# A nanobody against a PPOX class F420-dependent oxidoreductase

The surface this nanobody covers combines a hydrophobic patch of β-strands, a neighbouring helix, and a polar loop that carries a tyrosine. It belongs to a PPOX class F420-dependent oxidoreductase from Gammaproteobacteria. Every structure and binding effect described here is a computational prediction, not a measurement.

Target sequence: MDSFSPSTTPYVSLATYRKSGVEVLTPVWVAELDGRYYVFSEAGAGKVKRIRNHPRVRIAACNYSGNVRQGDWLAGEASIVTDSVLIGRVYKQFTNKYGWQMRLTNLLSKIAGRYDQRAMLEITLTDRP

Starting nanobody: EVQLVESGGGLVQPGGSLRLSCAASGFTISSYIMAWFRQAPGKEREFVAESYRNLRPDYGASVVGRFTMSRDDSKNTVYLQMNSLRAEDTAVYYCAAAPPLRPGGPFAYWGQGTLVTVSS

Residues are numbered sequentially along each chain, without an antibody numbering scheme. At the start, the binder's CDR2 and framework meet the target loop from N63 to R69, while CDR3 reaches across to the strands and helix. Substitutions always refer to the binder, and each variant is compared with the parent sequence, meaning the best design so far.

## 1. D58E + L101I

The predicted effect of D58E + L101I is negative. In the parent, CDR2's D58 hydrogen-bonds to target N63 and forms a salt bridge with R69, while CDR3's L101 packs against target L104. Both changes are conservative, but glutamate carries the charge farther out and isoleucine branches closer to the backbone. The variant has no reliable pose, so its own contacts are unknown.

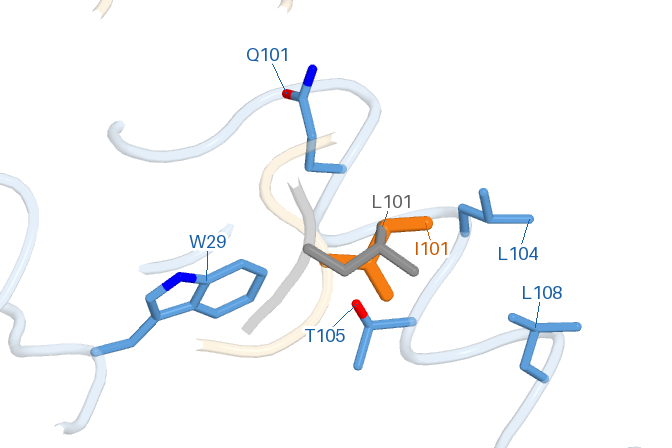
L101I near target W29, Q101 and L104, with the old side chain in gray, the new one in orange and target residues in blue. These views use one predicted model apiece and draw its polar contacts as dashes; the text goes by what most predictions agree on, which may be fewer bonds.

## 2. R56Y + P100S

R56Y + P100S comes out behind in the prediction. Binder R56 only grazes target R69, whereas the backbone of P100 hydrogen-bonds to target Q101. Serine could make that bond too, but lacks the ring that restrains CDR3. With the binding mode uncertain, a looser loop is only one possible explanation.

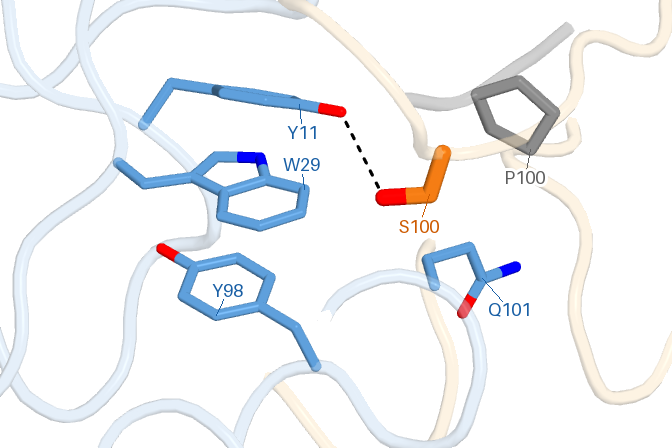
P100S near target Y11, W29, Y98 and Q101.

## 3. E50D + D58Q + L101V + R102K

Together, E50D + D58Q + L101V + R102K are predicted to destabilize the complex. The parent's E50 hydrogen-bonds to the backbone of target Y64 and S65 and to the S65 side chain, and aspartate may be too short to do so. D58Q removes the salt bridge's negative charge. Valine and lysine alter CDR3's packing against target L104, W29 and F40. No dependable pose emerges.

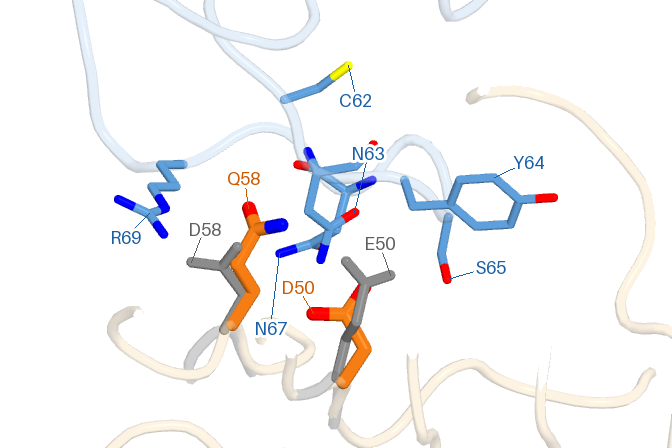
D58Q and E50D near target N63, Y64, S65 and R69, with the variant laid onto the parent's pose.

## 4. L101Q + R102V + G105N + F107D

The set L101Q + R102V + G105N + F107D is predicted to be damaging. Binder L101 and F107, which pack against target L104 and Y64 respectively, both turn polar. Valine shortens the side chain lying on target W29 and F40, and asparagine replaces a glycine whose backbone bonds to Y64. Lost hydrophobic packing is plausible, though the placement is too uncertain to show it.

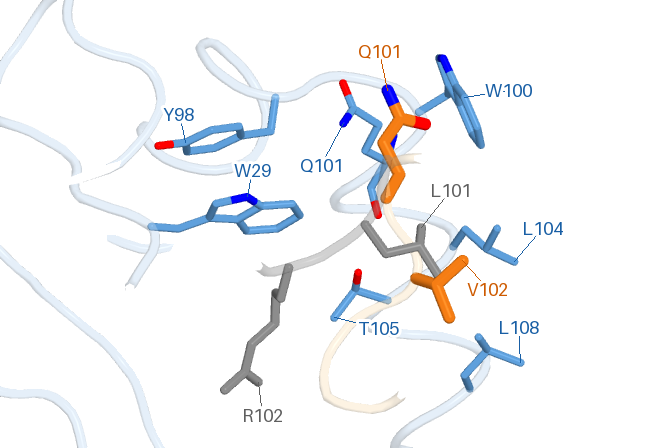
L101Q and R102V near target W29, Q101 and L104, superposed on the parent's pose.

## 5. I33A + P103F

With I33A + P103F, the prediction falls behind the parent. CDR1's I33 rests on target Y64, and CDR3's P103 nestles among target Y11, P27, V28, W29 and Y64. Alanine offers less surface to the tyrosine, while phenylalanine may be too bulky for the proline's niche. The nanobody cannot be placed with confidence.

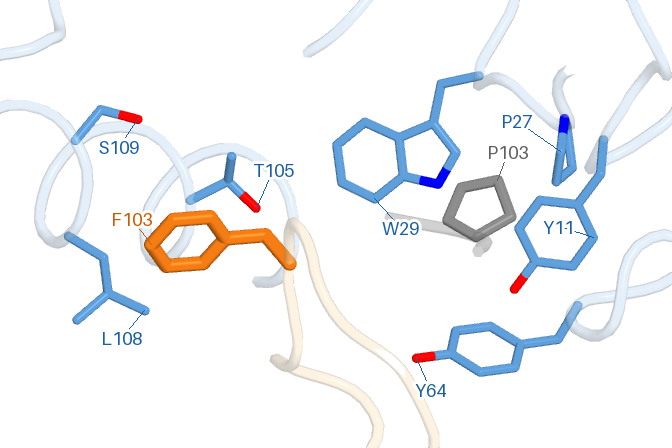
P103F near target Y11, P27, W29 and Y64, overlaid on the parent's pose.

## 6. I33L + L101I + G105W + P106W

I33L + L101I + G105W + P106W has a negative predicted effect. Two substitutions reshape aliphatic side chains that touch target Y64 and L104. The others put tryptophans where the binder's G105 bonds to Y64 and P106 just brushes it. Such large rings may crowd the turn, although there is no trustworthy pose to check.

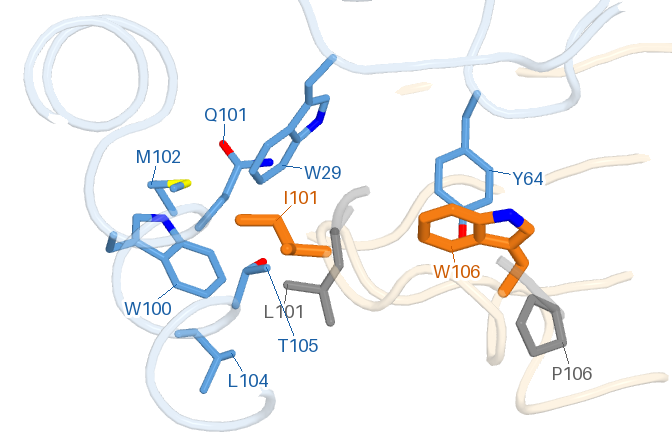
L101I and P106W near target W29, Y64 and L104, laid onto the parent's pose.

## 7. P100Q + R102N

The pair P100Q + R102N is predicted to destabilize the complex, and the binding mode is unresolved. Glutamine frees the backbone that bonds to target Q101. Binder R102 packs on target W29 and F40, and a short, polar asparagine is probably a poorer cover for those aromatic rings.

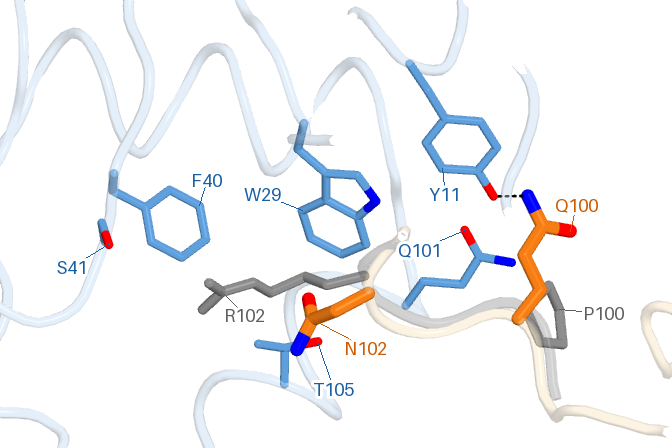
R102N and P100Q near target W29, F40 and Q101.

## 8. P57S + A98G

P57S + A98G is predicted to be damaging. Binder P57 has no consistent target contact, while A98 sets its methyl group against target Y64. Glycine removes that methyl, and both substitutions add backbone freedom. Either effect could matter, since the prediction yields no clear pose.

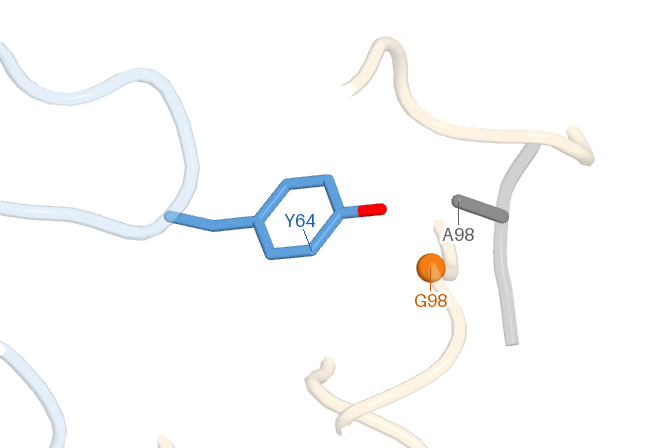
A98G beside target Y64.

## 9. D58G + P103M + G104P + P106G

The combination D58G + P103M + G104P + P106G comes out behind in the prediction, with no settled placement. D58G deletes the carboxylate that meets target N63 and R69. The rest rearrange the prolines and glycines of CDR3, where G104 pairs its backbone with that of target Y64. Proline has no amide hydrogen and few available conformations, so it may be unable to keep that pairing.

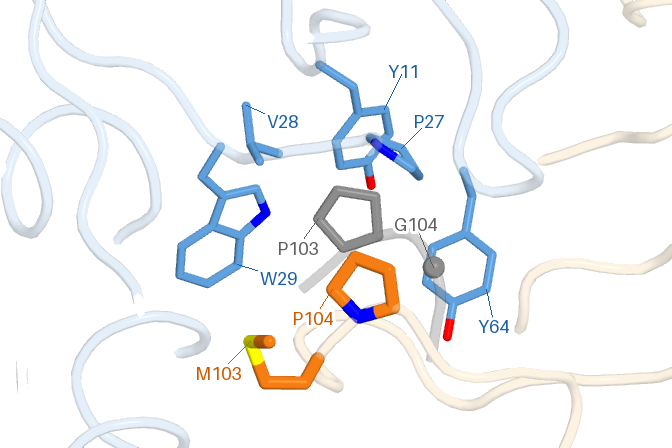
P103M and G104P near target Y11, P27, W29 and Y64, superposed on the parent's pose.

## 10. R56W + P99T

For R56W + P99T, the predicted effect is negative and the pose unreliable. Binder R56 and P99 make only glancing contact, with target R69 and Y64 respectively. The contacts do not explain this result.

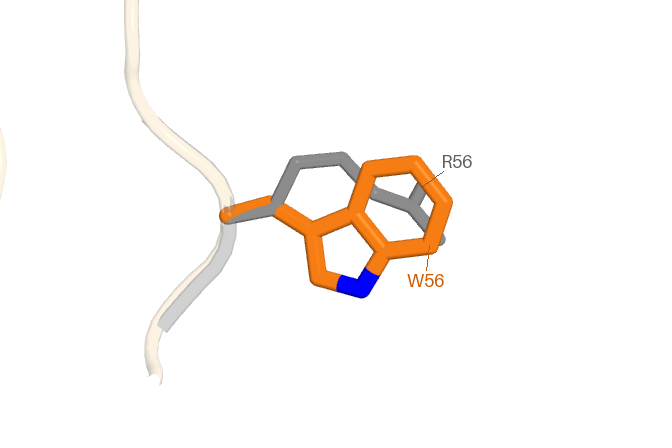
R56W overlaid on the parent's pose, with no target residue close enough to draw.

## 11. I33L + E50Q + L101K + P103L

I33L + E50Q + L101K + P103L is predicted to destabilize the complex. Glutamine neutralizes the carboxylate that binds the target's Y64–S65 segment, and lysine brings a charge to the contact with target L104. The leucines change the shapes presented to target Y64 and the strand patch. Without a credible pose, no one cause stands out.

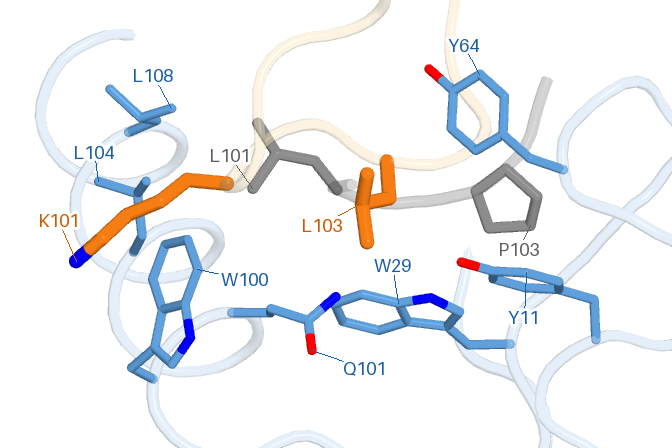
P103L and L101K near target Y11, W29, Y64 and L104, laid onto the parent's pose.

## 12. D58S + P100L

The prediction puts D58S + P100L behind the parent. Serine can hydrogen-bond but cannot replace the salt bridge to target R69, and leucine removes the ring restraining the backbone beside target Q101. The new contacts cannot be assigned reliably.

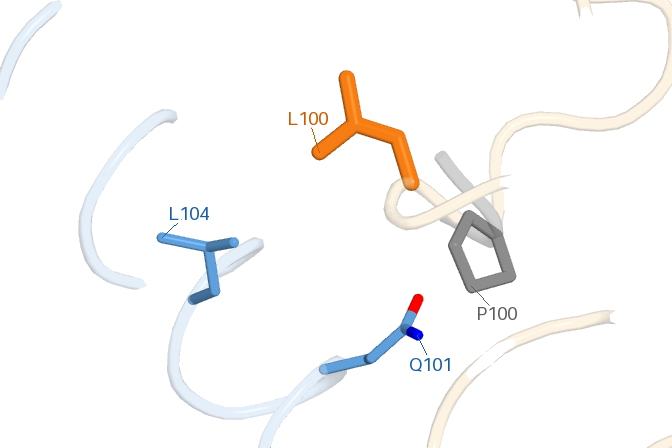
P100L near target Q101 and L104.

## 13. L55V + P57S + D58S + P100L

L55V + P57S + D58S + P100L is predicted to be damaging, with an uncertain binding mode. This is the previous pair plus changes at binder L55 and P57, neither of which steadily touches the target. The additions do not make up for whatever is lost near target R69 or Q101.

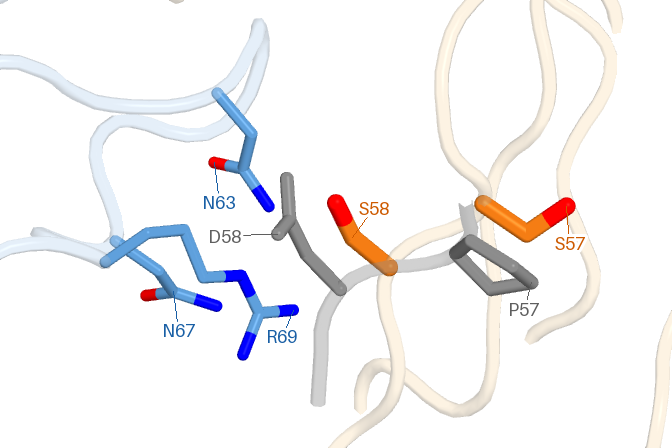
D58S and P57S near target N63, N67 and R69.

## 14. D58E + L101F + P103V + G105S

The predicted effect of D58E + L101F + P103V + G105S is negative. Glutamate lengthens the partner of target R69, and serine adds a side chain to the turn at target Y64. Phenylalanine and valine keep the CDR3 tip hydrophobic where it meets target L104 and the strands. Yet no convincing pose appears, suggesting that hydrophobicity alone is not enough.

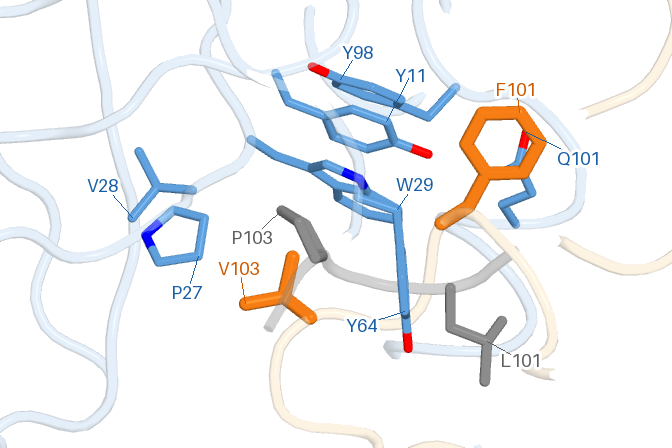
L101F and P103V near target Y11, P27, W29 and Y64, superposed on the parent's pose.

## 15. P99L + L101M + R102P + P103I

P99L + L101M + R102P + P103I is predicted to stabilize the complex greatly, and it becomes the parent sequence.

Binder M101 trades the leucine's packing on target L104 for hydrogen bonds from its backbone to target Y11 and W29. P102 keeps the arginine's packing on target W29 and F40, adds T105, and pairs backbone to backbone with W29. I103 touches the strand patch only lightly, where proline had packed firmly, and L99, like its predecessor, just skims target Y64.

Elsewhere, binder Y52 gains a hydrogen bond to target Q101 as P100 loses its own. Binder D58 gains one to target N67, and G105 now pairs with the backbone of target Y64. The likely lesson is that relocating prolines lets the CDR3 backbone fit the strands, though no single substitution can take the credit.

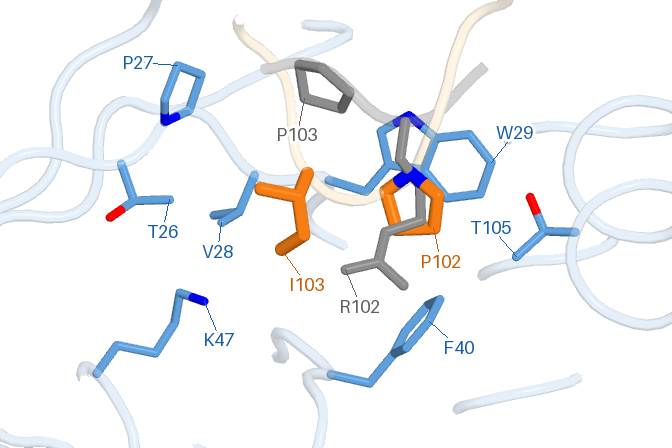
R102P and P103I near target P27, V28, W29, F40 and T105.

## 16. R53E + Y59T

R53E + Y59T is predicted to be advantageous, and both substitutions are carried forward. Binder R53 only brushed target W100, whereas E53 hydrogen-bonds to target Q101, a carboxylate being a natural acceptor for a glutamine amide. T59 gives up the tyrosine's backbone bond to target N67 and barely reaches it. Binder Y52 and L55 also come to pack on target P10. The new contacts plausibly outweigh the lost one, but the two substitutions are not tested separately.

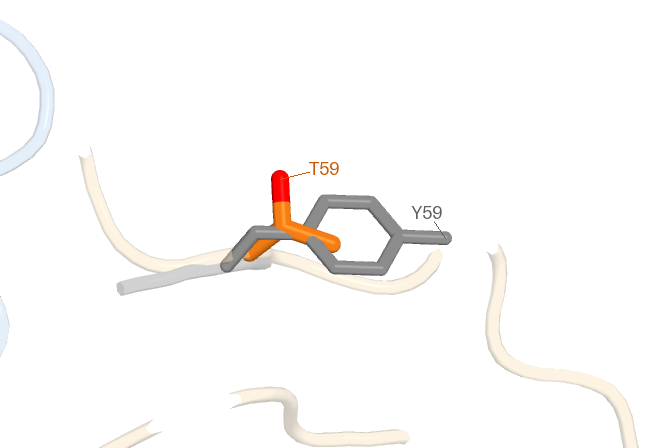
Y59T, with no target residue close enough to draw.

## 17. P100N + I103D + G104M + F107V

P100N + I103D + G104M + F107V comes out far behind in the prediction. The pose shifts, and binder N100 exchanges proline's packing on target Q101 for hydrogen bonds to Y11 and W29 and packing on W29 and Y98. M104 packs against target Y11, P27 and Y64, but loses the backbone pairing that the parent's G104 makes with P27. D103 sets a charge beside target P27 and V28, only grazing them and K47. V107 keeps packing on target Y64 and adds a backbone bond to it, but lets go of S65.

Binder E50 also loses its bonds to target S65, and F47 slides from target N67 to N63. Binder S31 gains a bond to target Q101 and L55 reaches target T8. Apparently these new contacts cannot repay the lost backbone pairing and the loosened grip on the polar loop.

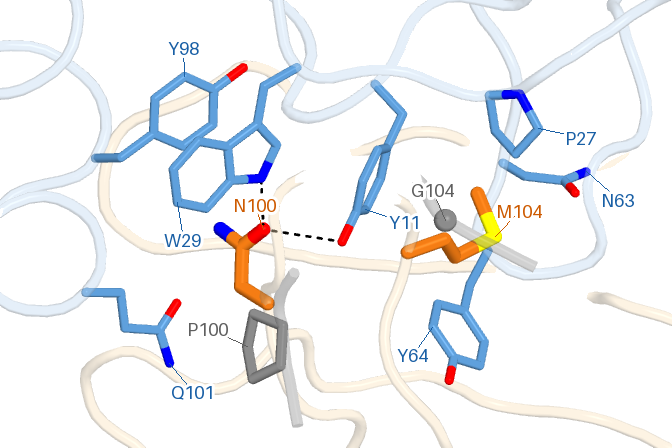
P100N and G104M near target Y11, P27, W29 and Y64.

## 18. S31D + E50R + L55R + G105L

S31D + E50R + L55R + G105L is predicted to be severely damaging. Charges replace binder S31 and L55, which pack on target W100 and P10. E50R swaps a hydrogen-bond acceptor for a long, positive donor at target Y64 and S65, and G105L adds bulk where the two backbones pair. Any of these could be responsible, as no reliable pose remains.

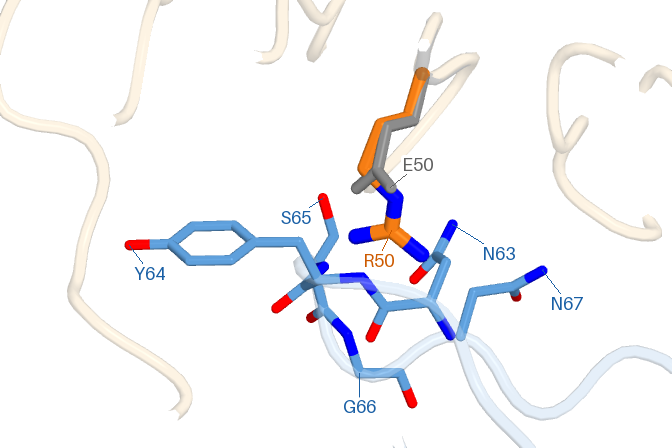
E50R near target N63, Y64, S65 and N67, overlaid on the parent's pose.

## What this target wants from a binder

The best design is variant 16, which carries R53E + Y59T + P99L + L101M + R102P + P103I. It is predicted to be far ahead of the start, with a confidently modelled interface.

Its sequence is: EVQLVESGGGLVQPGGSLRLSCAASGFTISSYIMAWFRQAPGKEREFVAESYENLRPDTGASVVGRFTMSRDDSKNTVYLQMNSLRAEDTAVYYCAAALPMPIGGPFAYWGQGTLVTVSS

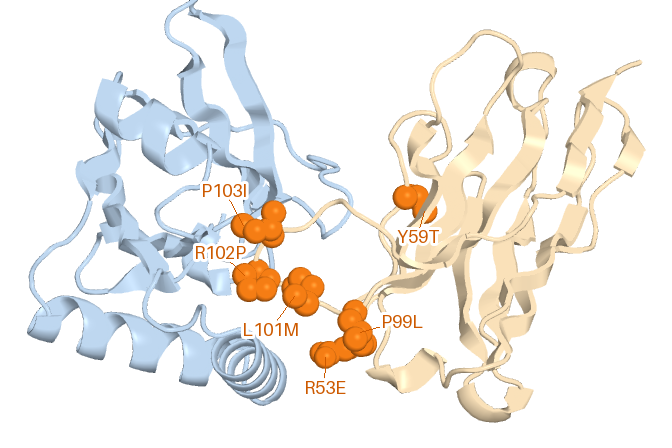
The whole final complex, with the target in pale blue, the binder in pale orange and side chains that differ from the start as orange spheres.

At the target's polar loop, the predictions favor acidic side chains of the right length: binder E50 for target Y64 and S65, and D58 for N63, N67 and R69. They also favor nonpolar packing, with binder I33, A98 and F107 around target Y64 and framework F47 against S65 and N67.

At the strands, they favor a CDR3 that presents its backbone. Binder M101 bonds to target Y11 and W29, P102 pairs with W29 while covering it and F40, and the glycines at 104 and 105 pair with target P27 and Y64. At the helix, target Q101 takes hydrogen bonds from binder Y52 and E53 and packing from P100. Binder Y52 and L55 cover target P10.

Every variant that replaces binder E50, D58, P100, G104 or G105 is predicted to fare worse, although always alongside other substitutions. On that evidence, the predictions argue against altering those two acids, removing that proline, or adding bulk to the glycine turn.